# A nanobody at the strands of HutD

The target is the histidine utilization protein HutD, or possibly one domain of it. The binding site is built mostly from strands, with exposed hydrophobic side chains and a few neighbouring loop residues.

Target sequence: MTAAPMAAIPDHSRGDTAPSTSMRIVRGAALAAAPWKNGGGVTREVAVHPPGAGFDNFVWRVSVADVERSGPFSRFAGVDRTLVLLAGAGMQIADARGMAQTSLTAPFAFVQFPGELAIDAALVDGPTRDLNIMLRRGLATSAVELWHGPGEHRLDADTVLVFCAEGPIELTDGEGAFVRLDTMDTLRVDGARAWHCTVTGGGSAVAIGIRGAC

Starting nanobody: QVQLVESGGGLVQAGDSLRLACAASGILFILQTVGWFRQAPGKEREYIARINWSGTQTYYADSVKGRYTISRDNAKNTAYLQMNSLKPEDTANYYCAAGGRLSDRDRAEAWDYWGQGTQVTVSS

A model of the two together, with the target as the first chain:
């Protein structure tokens, strides 16, 4: 068990000359809840690129959904999706004809699929909370990792998101900046070139490195 | 019910090539990360390679990098392992695996579904 440094000060990293790294915390408590029209759940957008993009023009979008009813997945032409189970008993995912099934039921179980796929979710026992990563095909790629407990991590991406799935998480980046994340908080690191951090504590995070295709 | 069925194993000589196939049924194959493992007698299963759902990201263990190529054909619900420049050390029962969790993919415990295996024997 590692004690946090006494001199650590939680802050965002300061940008300066190019290439520059910037860090900010997106607090879970500040995320805007967007109920679905059908009443089957609530989505909270964690991050999007470019800033302010909607469903018609995002390059990538990361959100957390509370799924309260079984039903079909929304279809998103030209989008690749990653879905990670964060909480709840999970779901069975089936093609529209019910002929084949895949379970999403273990902690941090995940699936990746084209957004055009016609699939349905059947909740196993009550609601789920899911992390959803959407990438416009051909414009962005991602690498997704699960971090448990203390560790050292290196990522190299245009943007890194460290989503705190089970808090608290304390981390120090390679320049000594100290960050504390509670459950549903996200650290966003833009310009994450050879980005390094050390994590302390027993929490869990989903770390997402996103690169543009060009 | 989920089935993964490996085929294509056999006896070959050192330096030869061999292609294994893993045919899947009963699961939504396109949602699956697919991996290959091998197991020599008395040893733990050894991670070999994995491929993401679209086939655009592949990963290899150092012991086979440059000699093995993983691929998939989602229309046929089948993954493949092309093995080139085979060595006697490659002799093992080869297993395909699918699904699983986000981390520790080089460990057998991270995978949900397994085939029964196909034997590859490389003579010197």
């Amino acid at each position: 068990m590692t004690a946090a440094p006494m001199a650590a000060i939680p802050d965002h990293s300061r940008g300066d000359t190019a290439p520059s790294t910037s860090m900010r915390i997106v607090r879970g408590a500040a995320l805007a809840a967007a109920p679905w029209k059908n009443g089957g759940g609530v989505t909270r957008e964690v991050a999007v690129h470019p800033p302010g993009a909607g469903f018609d023009n995002f390059v990538w979008r990361v959100s957390v959904a509370d799924v309260e009813r079984s039903g079909p997945f929304s279809r998103f032409a030209g989008v690749d999706r990653t879905l990670v189970l964060l909480a709840g008993a999970g779901m069975q995912i089936a093609d529209a004809r019910g002929m084949a099934q895949t379970s999403l039921t273990a902690p941090f179980a995940f699936v990746q699929f084209p957004g055009e796929l016609a699939i349905d979710a059947a909740l196993v026992d009550g609601p789920t909370r899911d992390l959803n990563i959407m990438l416009r095909r051909g414009l962005a790629t991602s690498a997704v990792e699960l971090w448990h407990g203390p560790g050292e991590h290196r990522l190299d991406a245009d943007t890194v998101l460290v989503f705190c799935a089970e808090g608290p998480i304390e981390l120090t980046d390679g320049e000594g900046a100290f960050v504390r994340l509670d459950t549903m908080d996200t650290l966003r690191v833009d310009g994450a070139r050879a980005w390094h951090c050390t994590v302390t504590g027993g929490g869990s995070a989903v770390a997402i490195g996103i690169r543009g295709a060009c | 019910q989920v089935q993964l069925v490996e085929s294509g194993g056999g006896l070959v000589q050192a330096g030869d090539s061999l292609r294994l196939a893993c045919a899947a049924s009963g699961i939504l194959f396109i949602l699956q990360t697919v991996g290959w493992f091998r197991q020599a007698p008395g040893k733990e299963r050894e991670y070999i390679a994995r491929i993401n759902w679209s086939g655009t990201q592949t990963y290899y263990a150092d012991s086979v990098k440059g000699r093995y190529t993983i691929s998939r054909d989602n229309a046929k619900n089948t993954a493949y392992l092309q093995m080139n420049s085979l060595k006697p050390e490659d002799t093992a029962n080869y297993y395909c695996a699918a699904g699983g969790r986000l981390s520790d993919r080089d460990r057998a415990e991270a995978w949900d579904y397994w085939g029964q295996g196909t034997q590859v024997t490389v003579s010197s």

Numbering is sequential along each chain, not by an antibody scheme. All structures and outcomes here come from computation, with nothing measured experimentally. Each candidate is made from, and compared with, the best design so far: the incumbent.

## The CDR2 and CDR3 contacts

The first candidate, Trp53Phe/Leu102Tyr, is expected to be a much weaker binder than the starting design. The binder's Trp53, in CDR2, rests against the target's Asp80, Gln112, Phe113 and Pro114, while its Leu102, in CDR3, lies on Phe110, Val144, Glu145 and Leu146. The candidate cannot be placed reliably on HutD. A smaller ring at 53 may cover too little surface, or tyrosine may crowd the patch at 102, but the two effects cannot be separated.

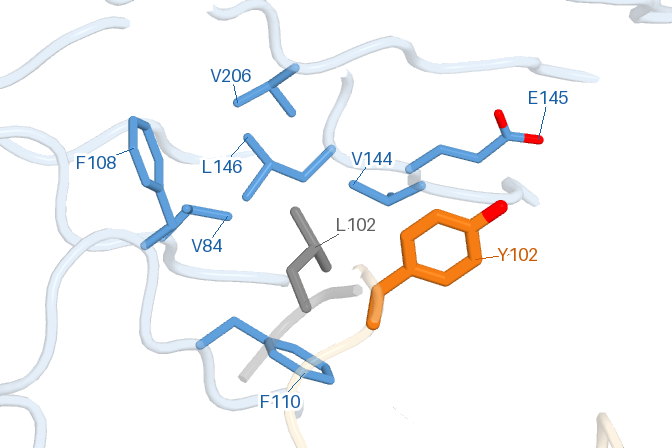
Leu102Tyr laid onto the earlier design's pose near the target's Phe110, Val144 and Leu146, with the old side chain gray, the new one orange and target residues blue. In every panel, a dashed line is a polar contact in that particular model; the discussion ignores those that don't recur across predictions.

## CDR1 and the surface around HutD's Ile93

With Leu31Pro, a weaker binder is expected. The binder's Leu31 nestles among the target's Ile93, Thr102, Val111 and Phe113, and with proline the binding geometry becomes uncertain. Proline has less reach and restricts the backbone, either of which could disturb this contact.

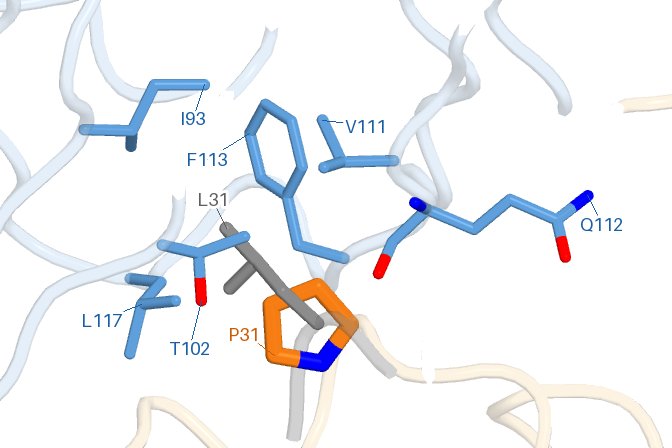
Leu31Pro with the target's Ile93, Val111 and Phe113.

Leu31His is expected to be a much weaker binder. Again no dependable pose replaces leucine's contacts. Histidine's rigid, polar ring probably suits this largely hydrophobic pocket poorly.

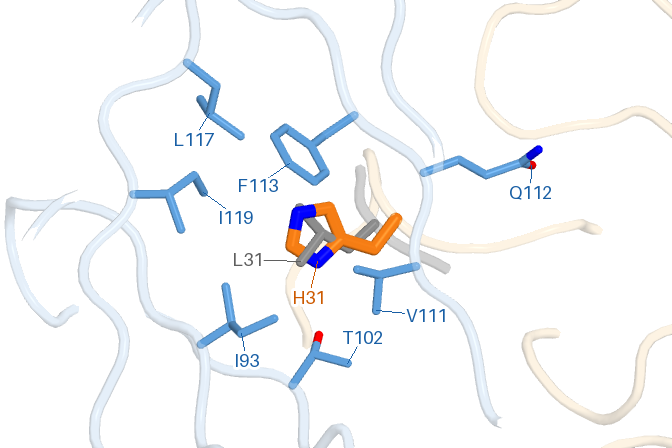
Leu31His with the target's Ile93, Val111, Phe113 and Leu117.

Next comes Leu28Met, expected to be a weaker binder. The binder's Leu28 lies against the target's Ile93, Ala94, Asp95, Ala100 and Thr102, and its backbone hydrogen-bonds to Thr102. Methionine keeps the hydrophobic character but leaves the pose unresolved, which suggests that shape matters here too.

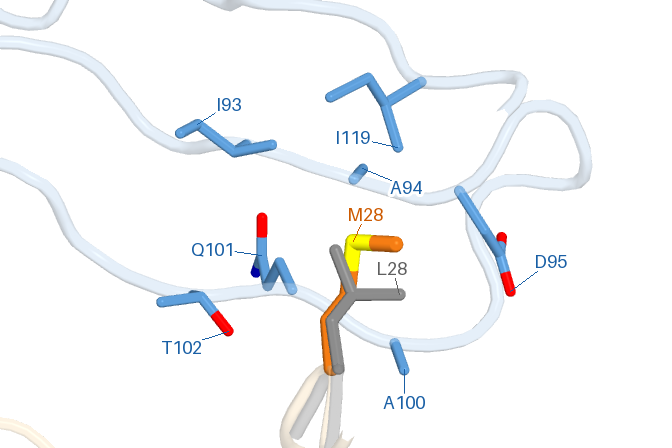
Leu28Met with the target's Ile93, Ala94, Ala100 and Thr102.

Ile27Gln/Leu28Tyr/Trp53Val gives what is expected to be a much weaker binder. The binder's Ile27 only grazes the target's Ala100, Gln101 and Thr102, whereas Leu28 and Trp53 make substantial contacts. No reliable pose emerges. Extra bulk at 28 and the loss of the ring at 53 are both plausible causes.

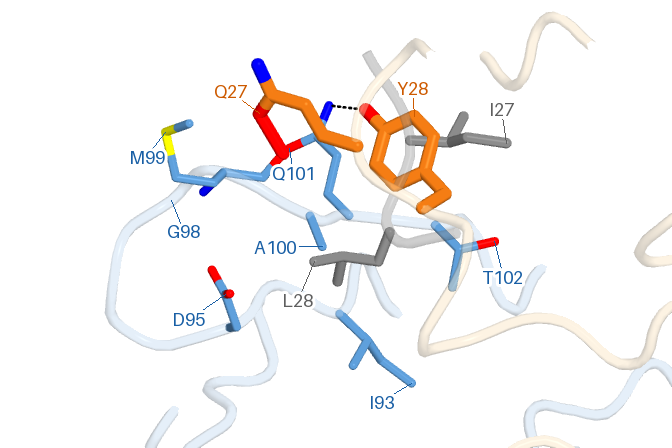
Leu28Tyr and Ile27Gln with the target's Ile93, Ala100, Gln101 and Thr102.

## CDR3 beside HutD's Phe110

Arg105Leu is expected to be a stronger binder and becomes the incumbent. Both side chains lie against the target's Phe110, but leucine does so without a charge to keep hydrated. Elsewhere, the binder's Arg101 now touches the target's Ala106, and its Leu102 gains side-chain contact and a backbone hydrogen bond with Phe108. The backbone bond from the binder's Gly26 to the target's Gln101 is lost. The benefit may therefore come from how CDR3 settles as a whole.

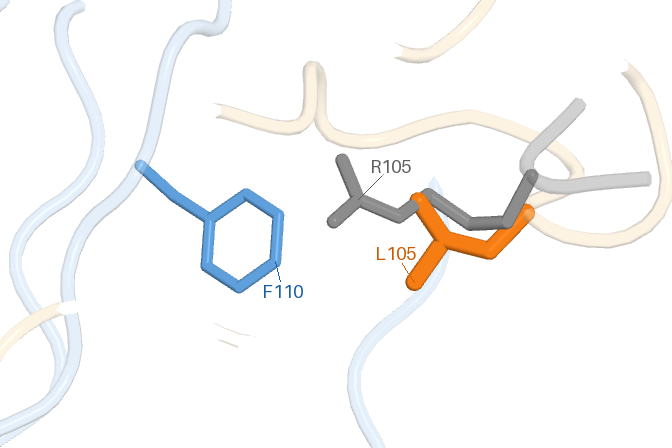
Arg105Leu with the target's Phe110.

Asp106Arg is expected to bind about as well as the incumbent, and is not kept. Neither side chain makes sustained contact with HutD, which probably explains why reversing the charge matters so little.

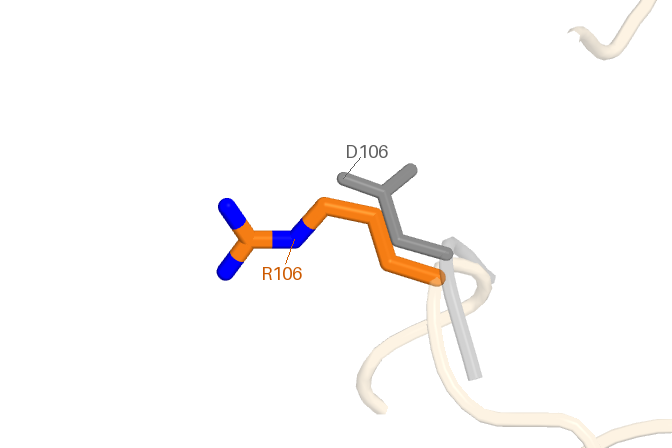
Asp106Arg, with no target residue close enough to be drawn.

## The pocket at binder position 31

Leu31Met is expected to be a much stronger binder, and it takes over as incumbent. Methionine retains leucine's contacts with the target's Ile93, Val111 and Phe113, gives up Thr102 and reaches Leu117. Its longer, flexible, nonpolar chain seems to follow the pocket better than leucine, and offers a fit that neither proline nor histidine can.

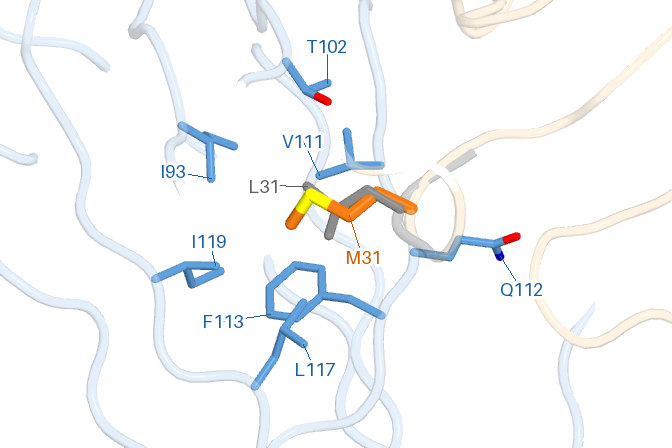
Leu31Met with the target's Ile93, Val111, Phe113 and Leu117.

## The edges of CDR3 and the core of CDR1

For Ser103Tyr, predicted binding is essentially unchanged, so serine stays. The binder's Ser103 touched the target's Leu146 in the starting design but has no persistent contact in the incumbent. Tyrosine does reach Leu146, a reminder that an added contact need not bring a gain.

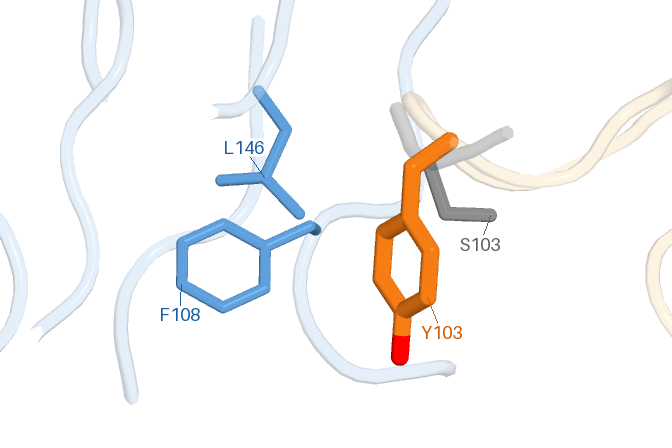
Ser103Tyr with the target's Phe108 and Leu146.

Leu28Met/Met31Leu is expected to be a much weaker binder. Methionine at 28 keeps the backbone bond to the target's Thr102 and adds one to Gln101, trading packing against Thr102 for Ile119. Leucine at 31 returns to Thr102 and loses Leu117. The outcome agrees with the earlier single replacements, which favor leucine over methionine at 28 and the reverse at 31.

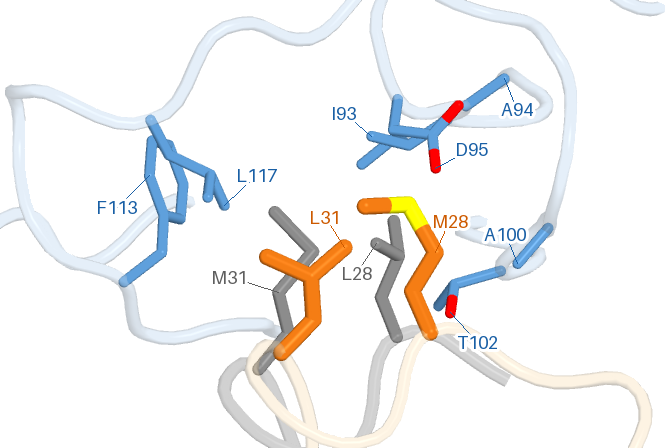
Leu28Met and Met31Leu with the target's Ile93, Thr102, Phe113 and Leu117.

Leu105Gln is expected to be a comparable binder, and the incumbent stands. In this comparison the binder's Leu105 has no stable contact, and glutamine merely brushes the target's Phe110. Since a polar side chain does as well, the earlier gain may owe more to removing arginine than to leucine's packing.

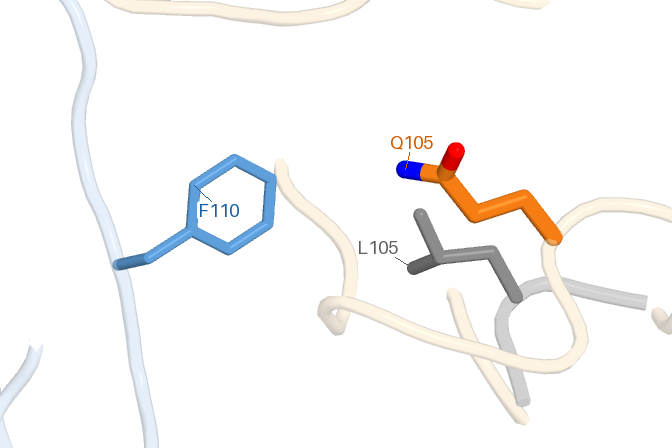
Leu105Gln with the target's Phe110.

A much weaker binder is expected from Leu28Phe. The ring reaches the target's Leu117 and Ile119, and the backbone bonds to Gln101, but the position loses Ile93 and both its packing and its hydrogen bond with Thr102. The binder's Ile30 also loses contact with Leu117. The ring appears too bulky for leucine's place and may displace its neighbour.

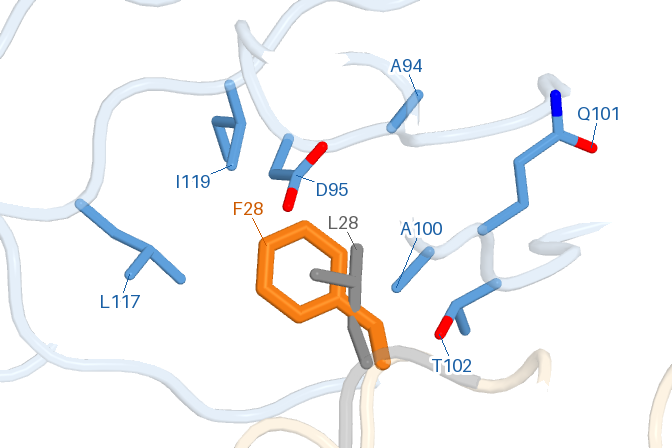
Leu28Phe with the target's Ala100, Thr102, Leu117 and Ile119.

## Across the CDR loops

Leu28Ile/Leu102Met is expected to be a stronger binder, and both replacements are carried forward. Isoleucine at 28 keeps leucine's contacts except for the target's Asp95, and preserves the backbone bond to Thr102. Methionine at 102 holds the target's Phe110, Val144 and Glu145 and adds Leu146, but loses Val84, Val206 and Phe108, including the backbone bond. The binder's Met31 also loses Leu117. These contacts do not explain the gain, and neither replacement can be credited alone.

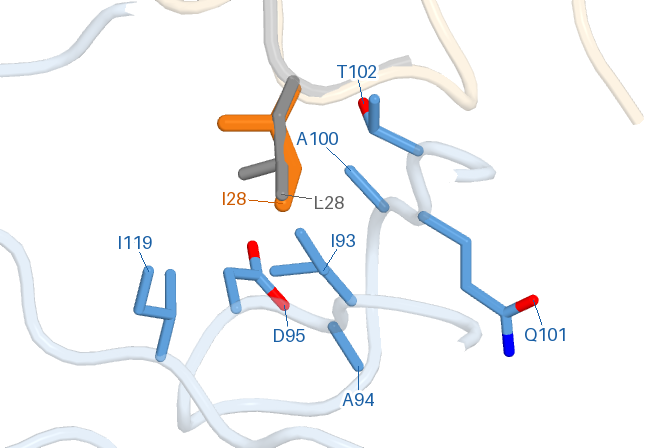
Leu28Ile with the target's Ile93, Ala94, Ala100 and Thr102.

Gly26Val/Ile28Thr/Met31Leu is expected to be a much weaker binder. In the incumbent, Gly26 makes a backbone bond to the target's Gln101, while Ile28 and Met31 both lean on Ile93. The candidate has no trustworthy pose. Valine may restrict the loop, threonine offers less nonpolar surface, and leucine undoes an earlier gain, though their shares are unknown.

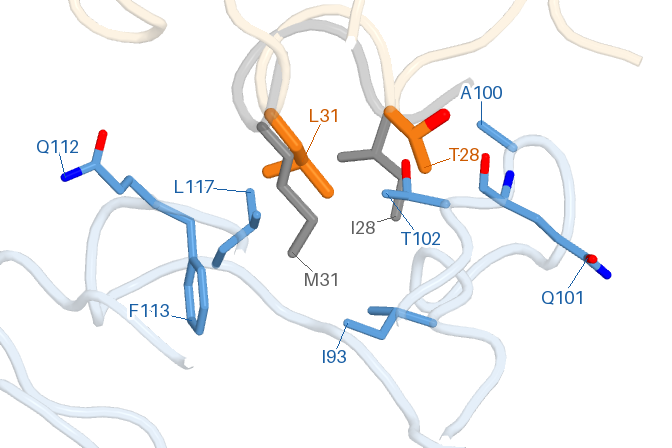
Ile28Thr and Met31Leu laid onto the earlier design's pose near the target's Ile93, Thr102 and Phe113.

Ser54Asp/Met102Leu/Asp112Phe is expected to be a stronger binder and becomes the incumbent. Leucine at 102 recovers the target's Val84 and Val206 and the backbone bond to Phe108. The binder's position 112, in CDR3, previously lacked a lasting contact and now sets a ring against the target's Ala106 and Ala109. Elsewhere, the binder's Thr33 meets Phe110, and its Met31 trades Thr102 for Leu117 and adds a backbone bond to the target's Gln112. Position 54, also previously free, now puts a negative charge near the target's Asp80. That should be unfavorable, so the added packing may be outweighing it, but no replacement is isolated here.

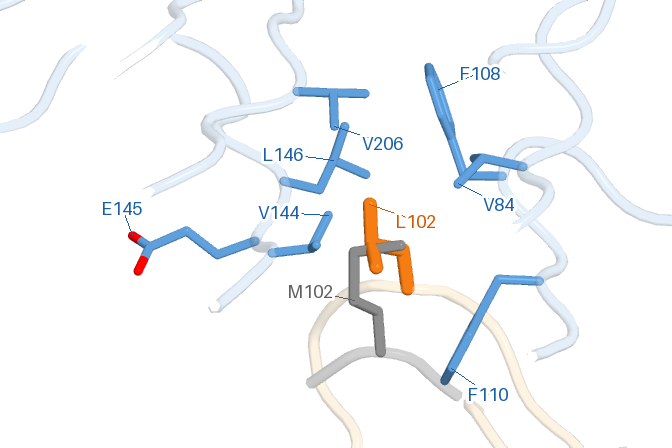
Met102Leu with the target's Val84, Phe110, Val144 and Val206.

## The whole interface

This last incumbent is the best design overall, carrying Leu28Ile/Leu31Met/Ser54Asp/Arg105Leu/Asp112Phe. Its modelled interface is confident, and it is expected to be a much stronger binder than the starting nanobody.

Final sequence: QVQLVESGGGLVQAGDSLRLACAASGIIFIMQTVGWFRQAPGKEREYIARINWDGTQTYYADSVKGRYTISRDNAKNTAYLQMNSLKPEDTANYYCAAGGRLSDLDRAEAWFYWGQGTQVTVSS

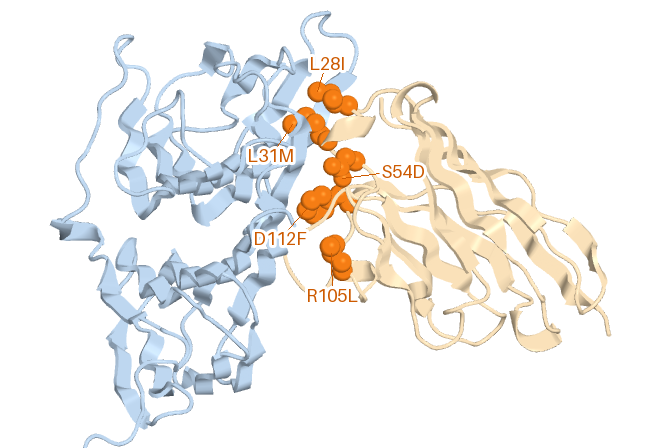
The final complex, with HutD pale blue, the binder pale orange and side chains that differ from the start shown as orange spheres.

The predictions favor well-fitted nonpolar side chains, supported by backbone hydrogen bonds to HutD's strands. The clearest preference is for methionine at binder position 31, among the target's Ile93, Val111, Phe113 and Leu117. Position 28 favors a branched aliphatic residue, leucine or isoleucine, beside Ile93 and Thr102. Leucine or methionine at binder position 102 covers the patch around Phe110 and Val144. Trp53 is worth retaining and Phe112 looks useful, although neither was tested alone.

On the binder, the predictions argue against proline or histidine at 31, methionine or aromatic rings at 28, and arginine at 105, where leucine and glutamine serve about equally. Positions 103 and 106 appear tolerant, and Asp54 should not be copied on the assumption that it helps.